Researcher: The target is a Fur family transcriptional regulator from an Alphaproteobacteria bacterium, with this sequence: MKSKSTSELKASIHRVEEICKSNKLGLTEIRRQVFEIIVKNNKPIKAYEILDKISNINNKPSHPPTVYRAIDFLIENGFVHKLNSINSFVGCFHPKAHKECYFLICKKCNIYQECCDDSLKDRISKTAIHNNFVISNTTLEIEGHCLDCSQK

The starting design is a 94-residue minibinder: MSFLERLRLLARQFERYGRRNFRRFRRRLRRFARRLRRSDSEFLRQLGIIFEWGLFYIARDHDDDSERSERRMRREFREFFRFFERKLARYEAS

Predicted structure:
Amino acid sequence: MKSKSTSELKASIHRVEEICKSNKLGLTEIRRQVFEIIVKNNKPIKAYEILDKISNINNKPSHPPTVYRAIDFLIENGFVHKLNSINSFVGCFHPKAHKECYFLICKKCNIYQECCDDSLKDRISKTAIHNNFVISNTTLEIEGHCLDCSQK
Amino acid sequence: MSFLERLRLLARQFERYGRRNFRRFRRRLRRFARRLRRSDSEFLRQLGIIFEWGLFYIARDHDDDSERSERRMRREFREFFRFFERKLARYEAS
């Protein structure tokens, strides 16, 4: 699995800023900081880890309700995804990231990879059509072990 | 007893008793957070705030009695305790 590069991180932040501007969403400093922390992290991150990192950045105690509301804002607007299986947050704003993205999660090291695979999306859609079903939402979290954890 | 030693004791007790005694353990964990928040160290006071709110949200998210929920809660608390153990170990070594 590949970590995000500095240029990919900057592109993700710029994209969020542009979307917020276009949709007249309030991208407050705390909302931006929380997004940056989540996407900068190579692993899914816990809410209390975000609180810790925010406090370190601002060199003062964080206000937990404000941080939690910032997380909710980011999830509601599709910038962050909560991985329910491990109760952790990941960034969803990748150059190829879309609402049909799927997540591979290593249960041992918690490294994750966002997969945006058009052929899998098509297969899921065709399966739904063949069963007379209309998809309103697809959530796919796939748990396993990365190659490194499998070989250790 | 240091904060690190106290936290390690709580973590061992949680592993032994788990969800069956969670209400009792929640009181003990909240007391631990309060001790941190009363410290002369700004670092420890801040860690106590993070601990208290982390505890609150973990407990809220695992309010159902299923076996699956219990396994998730145990994993959640293991990761939670490990995070704070690392922070306290680093602090006490400095």

How does it sit on the target?

Modeller: It binds through its third and fourth helices. On helix 3, Gln46, Ile49, Ile50, Trp53 and Tyr57 lie against a target surface that includes Tyr48, Leu51, Ser55, Pro64, Pro65 and Tyr68, while Asp61 pairs with the target's Lys82. On helix 4, Phe80 and Phe83 rest on the target's Tyr48, Glu76 and Glu79 form salt bridges with its Lys46, and Lys87 forms one with its Asp52. All structures and outcomes here come from evaluating computer-modelled interfaces, so they are predictions rather than measurements.

Researcher: With that design as the incumbent, what do I49W and K87R do together?

Modeller: Predicted binding is weaker, so the incumbent stays. The binder's Ile49 sits against the target's Pro64, and the bulkier tryptophan finds no lasting contact. Arg87 keeps the salt bridge to the target's Asp52. Position 49 is therefore the likelier cause, though the mutations are not separated.

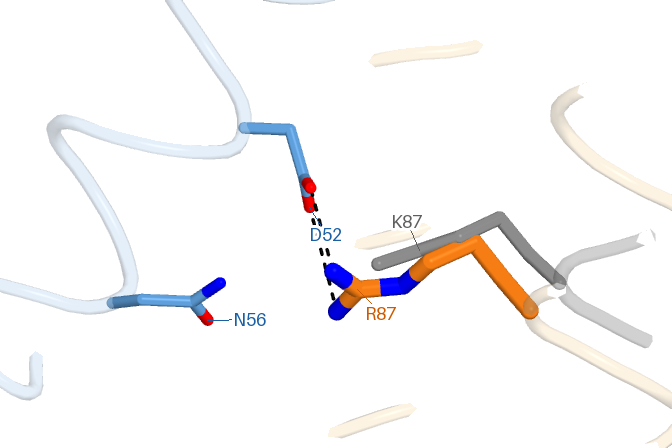
K87R beside the target's Asp52 and Asn56, with the old side chain gray, the new one orange and target residues blue. Only one of the repeated predictions is pictured each time, with dashes for its possible hydrogen bonds; the text counts only contacts that most of the models share.

Researcher: What about H62F, on helix 3?

Modeller: This variant has stronger predicted binding and becomes the incumbent. Neither histidine nor phenylalanine makes steady contact with the target here, so the contacts do not explain the gain. An effect on the binder's own packing is possible, but that is a guess.

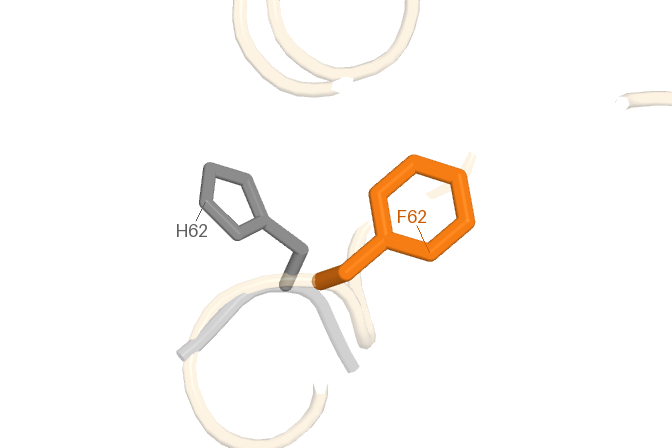
H62F, with no target residue close enough to be drawn.

Researcher: How does E79D fare on helix 4?

Modeller: Predicted binding is about the same, and the incumbent stands. Aspartate keeps the charge but is a carbon shorter, and the salt bridge to the target's Lys46 fades to a glancing contact. Meanwhile the binder's Arg75 gains a bridge to the target's Glu143, which may compensate.

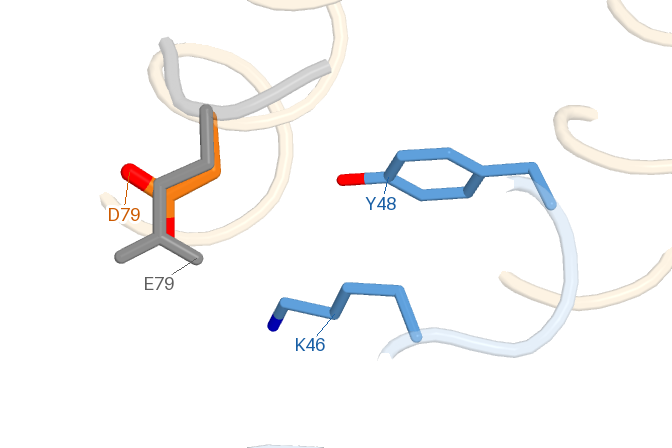
E79D with the target's Lys46 and Tyr48.

Researcher: Suppose I49W is combined with R72S and F80M.

Modeller: That gives much weaker predicted binding, and the variant is dropped. Trp49 only grazes the target's Pro64. On helix 4, Ser72 gives up arginine's faint contact with the target's Asn84 and Ser85. Met80 still lies against the target's Tyr48, though without an aromatic ring. Poorer packing at 49 or 80 could be responsible, but no mutation can be singled out.

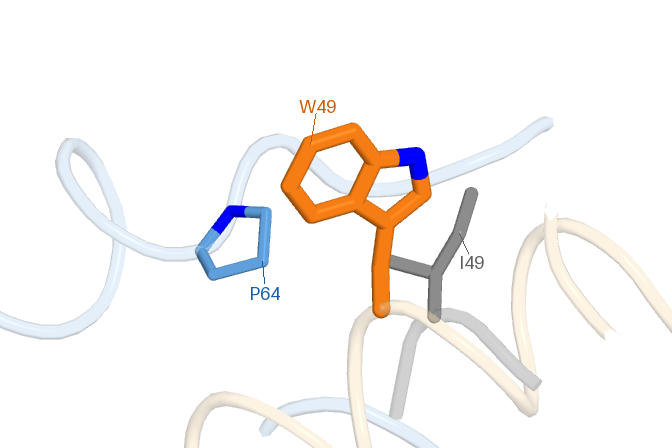
I49W with the target's Pro64.

Researcher: And F83L by itself?

Modeller: Predicted binding becomes far weaker, so Phe83 stays. Its ring on helix 4 spans the target's Tyr48, Glu49 and Asp52, whereas leucine reaches only Tyr48. The binder's Ile50 also loses its contact with that tyrosine. Hydrophobicity alone seems insufficient here: a broad, flat side chain probably both covers the patch and supports the packing next to it.

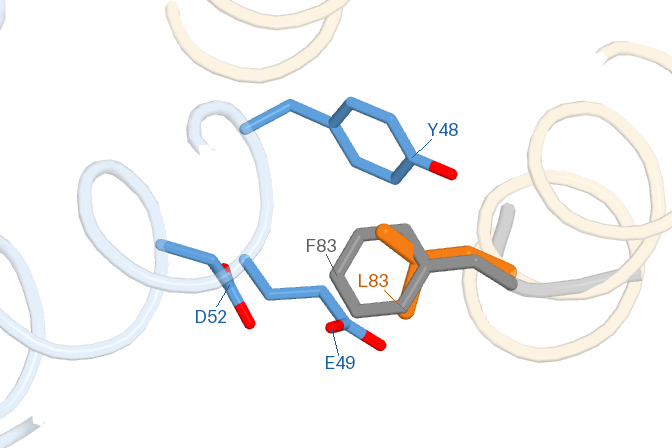
F83L with the target's Tyr48, Glu49 and Asp52.

Researcher: What comes of D61P, E76D and F83Y together?

Modeller: They leave predicted binding essentially unchanged, and none is kept. Tyr83 covers the same target residues as phenylalanine, and its hydroxyl can hydrogen-bond, here to Asp52. Asp76 retains the salt bridge to the target's Lys46 and hydrogen-bonds to its Asn87, while Pro61 forfeits the bridge to its Lys82.

Elsewhere, the binder's Trp53 gains a backbone hydrogen bond with the target's Tyr68, and Tyr57 meets the target's Phe89. The binder's Arg75 settles against the target's Ile86, no longer close to its Lys107. Gains and losses may cancel, but tyrosine looks tolerable at 83.

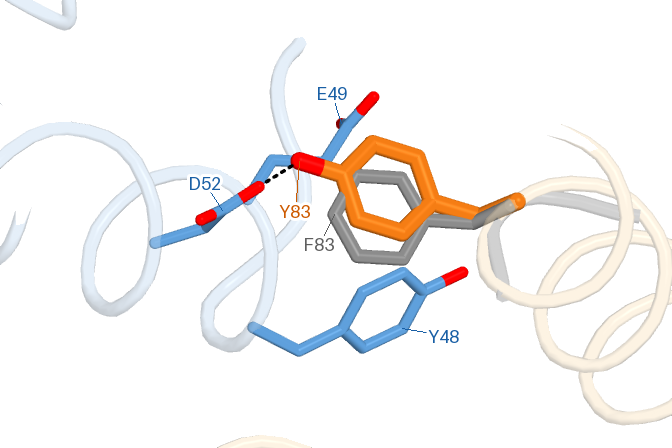
F83Y with the target's Tyr48, Glu49 and Asp52.

Researcher: How about Q46R with R75E?

Modeller: Binding is predicted to be stronger, and both mutations pass into the incumbent. The binder's Gln46 hydrogen-bonds to the target's Ser55 and touches its Pro61. The longer arginine trades Ser55 for a target loop, lying along Asn59, Lys60 and Pro61 and hydrogen-bonding to the Asn59 backbone.

On helix 4, Arg75 puts a positive charge near the target's positive Lys107. Glutamate removes that likely repulsion, although it hardly reaches the lysine. Either change could account for the gain.

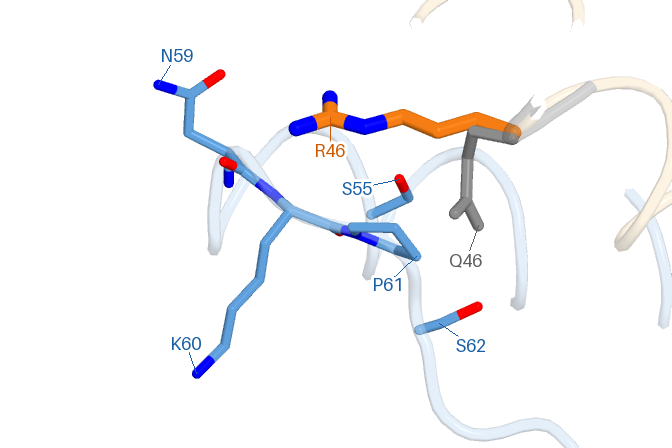
Q46R with the target's Ser55, Asn59, Lys60, Pro61 and Ser62.

Researcher: What happens with I49Y and F83H?

Modeller: The pair makes predicted binding much weaker, and the incumbent holds. Tyr49 loses the target's Pro64. His83 hydrogen-bonds to the target's Asp52, but its smaller, more polar ring rests only on Tyr48. The binder's Arg46 also lets go of the target's Asn59. The blame cannot be divided, but the new hydrogen bond evidently does not make up for these losses.

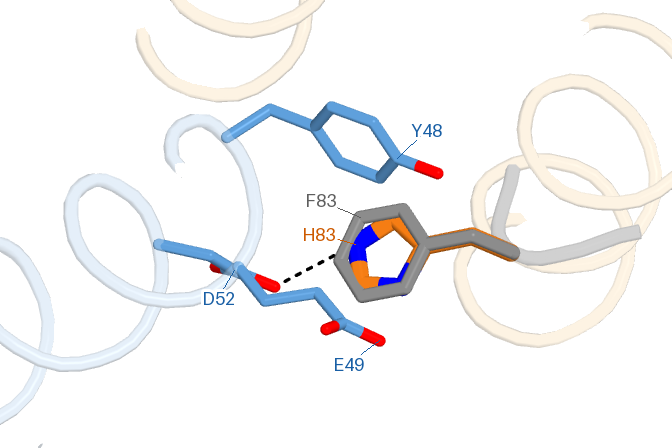
F83H with the target's Tyr48, Glu49 and Asp52.

Researcher: Does Q13E, on helix 1, change anything?

Modeller: There is no appreciable change in predicted binding, so it is not adopted. Neither glutamine nor glutamate engages the target from here. The binder's Trp53 stops packing against the target's Tyr68, with no evident cost.

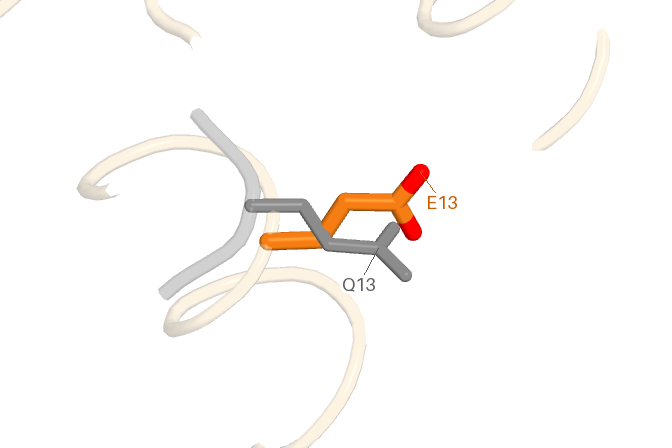
Q13E, with no target residue near enough to show.

Researcher: What if helix 4 takes E76N and E79N?

Modeller: Predicted binding holds about level, and the incumbent keeps its glutamates. The neutral amides lose both salt bridges to the target's Lys46. Asn79 still leans on that lysine, while Asn76 only brushes the target's Asn87, to which glutamate hydrogen-bonds. These charge pairs seem to add little, perhaps because water solvates the separated charges nearly as well.

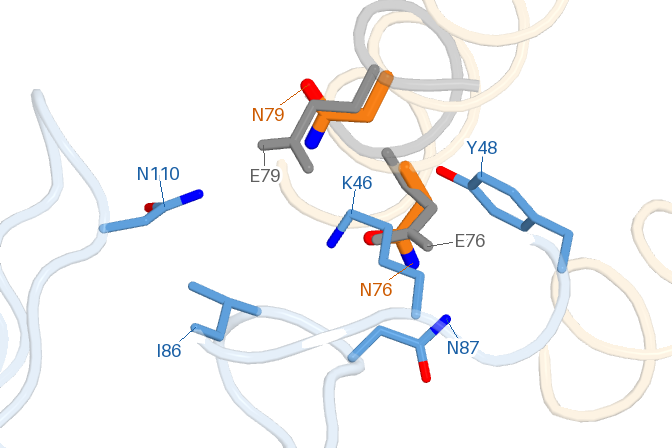
E76N and E79N with the target's Lys46, Tyr48, Ile86, Asn87 and Asn110.

Researcher: And E75M paired with F83L?

Modeller: Far weaker binding is predicted, so neither is retained. Met75, like glutamate, scarcely contacts the target's Lys107. Leu83 again keeps the target's Tyr48 but loses Glu49 and Asp52, and a new hydrogen bond from the binder's Asp61 to the target's Asn87 does not rescue it. Since F83L causes a large loss alone, it is the probable cause here.

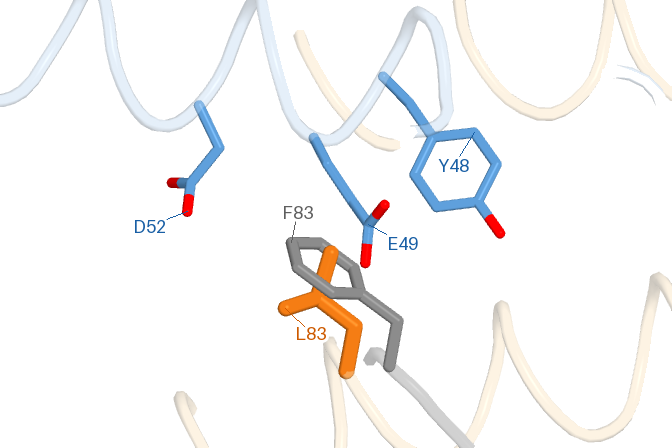
F83L with the target's Tyr48, Glu49 and Asp52.

Researcher: What does Q13E do alongside R19V?

Modeller: The variant roughly matches the incumbent in predicted binding and does not replace it. Position 13 on helix 1 and position 19 in a binder loop have no stable target contact before or after. Making this region less positive appears to matter little.

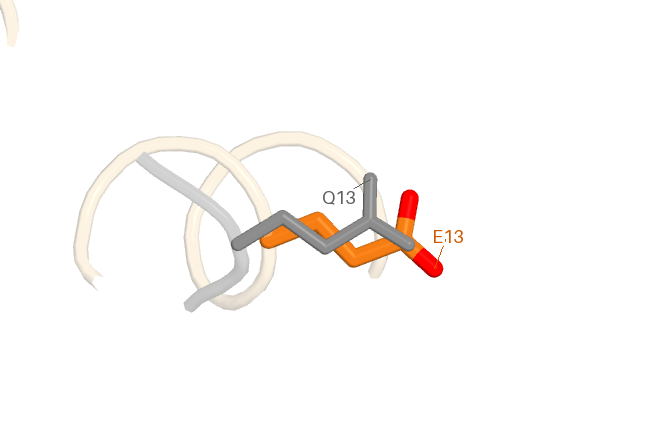
Q13E, without any target residue within drawing distance.

Researcher: How does I50M turn out, on helix 3?

Modeller: Predicted binding is far weaker, and Ile50 stays. Isoleucine fits against the target's Tyr48, Leu51 and Asp52. Methionine keeps the last two but loses the tyrosine, and the binder's Arg46, a helical turn away, comes off the target's Asn59 and Lys60. The compact, branched side chain probably seats this stretch of helix in a way that a flexible, unbranched one cannot.

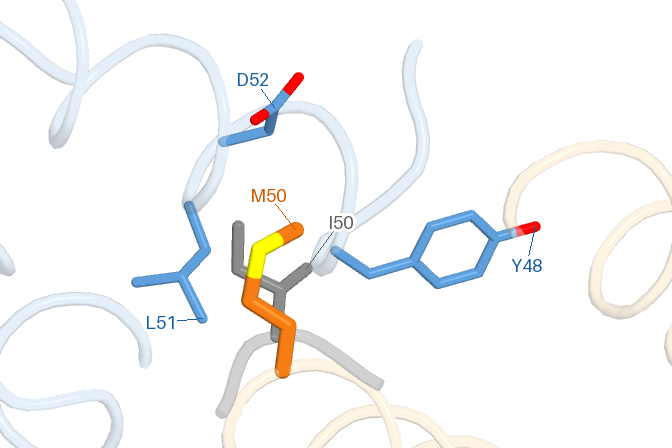
I50M with the target's Tyr48, Leu51 and Asp52.

Researcher: What is the effect of W53V, E79S and F83T?

Modeller: Much weaker predicted binding, so the variant is set aside. It has no reliable modelled placement on the target, which leaves no new contacts to interpret. In the incumbent, Trp53 covers the target's Pro64, Pro65 and Tyr68, Glu79 pairs with its Lys46, and Phe83 covers the patch around its Tyr48. Other changes at 79 are tolerated, so shrinking the two aromatics is the likelier cause, though Trp53's own share is unknown.

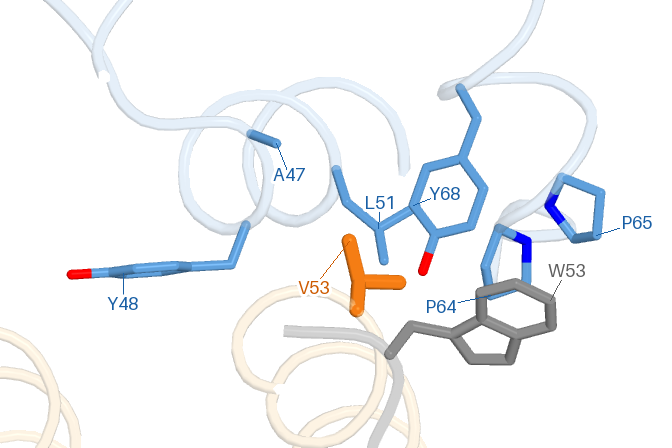
W53V with the target's Ala47, Tyr48, Leu51, Pro64, Pro65 and Tyr68.

Researcher: What about F62Y?

Modeller: Predicted binding stays much as it is, and the incumbent keeps Phe62. The added hydroxyl finds no steady target partner, and the binder's Ile58 slips off the target's Tyr48 without apparent penalty. Either ring seems to serve.

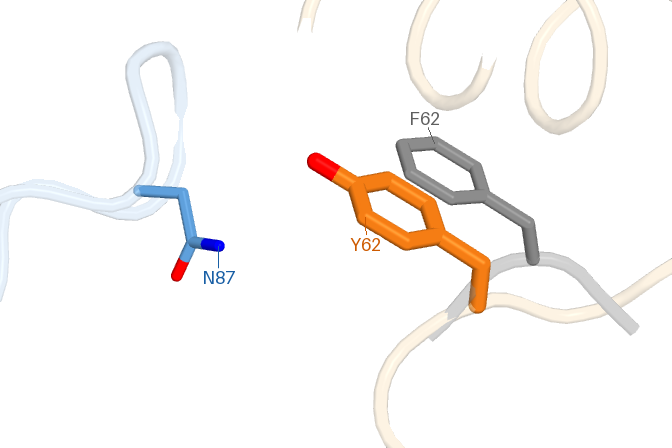
F62Y with the target's Asn87.

Researcher: And R26L, D61S and D63T together?

Modeller: This combination has stronger predicted binding and becomes the incumbent. Position 26 on helix 2 and position 63 in a binder loop lack steady target contact either way. In the previous incumbent Asp61 only skims the target's Asn87, and serine lightly touches both Asn87 and Lys82. Each mutation removes a charge, but the contacts do not account for the improvement.

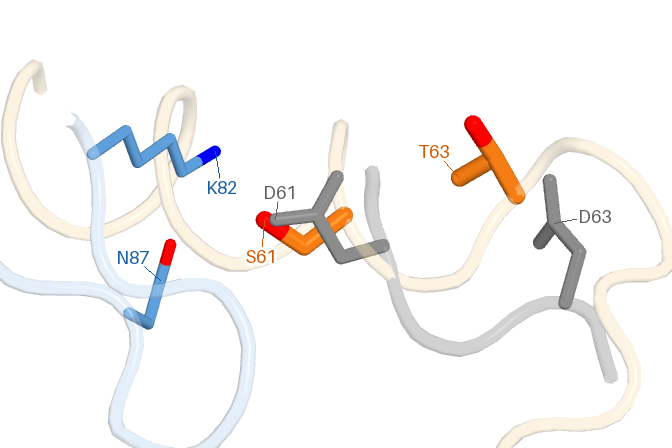
D61S and D63T with the target's Lys82 and Asn87.

Researcher: Which design is best overall?

Modeller: That last variant, which carries R26L, Q46R, D61S, H62F, D63T and R75E. Its predicted binding is far stronger than the starting design's, and its interface is modelled with confidence.

Its sequence is: MSFLERLRLLARQFERYGRRNFRRFLRRLRRFARRLRRSDSEFLRRLGIIFEWGLFYIARSFTDDSERSERRMREEFREFFRFFERKLARYEAS

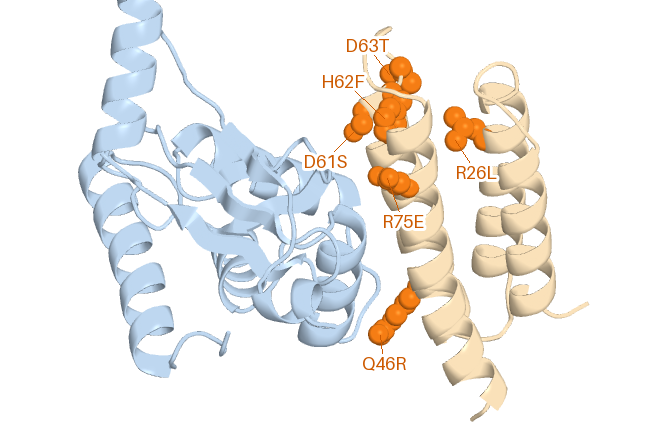
The whole final complex, with the target pale blue, the binder pale orange and side chains that differ from the start as orange spheres.

Researcher: So what does this target want from a binder?

Modeller: The predictions favor close packing around the target's Tyr48. The clearest needs are a branched isoleucine at binder position 50 and a broad aromatic at 83, either phenylalanine or apparently tyrosine. Ile58 and Phe80 complete that patch. Evidence from combined mutations also supports a compact Ile49 against the target's Pro64 and a large Trp53 over its Pro64, Pro65 and Tyr68.

At the edges, the predictions favor Arg46 reaching the target's Asn59 loop together with Glu75 in place of a positive charge near its Lys107. The salt bridges from binder positions 76 and 79 look replaceable. Phe62 and the group of Leu26, Ser61 and Thr63 improve predicted binding for reasons the contacts leave open.

The changes to avoid are methionine at 50 and leucine at 83, and probably also other small residues at 83, bulky aromatics at 49 and a small side chain at 53.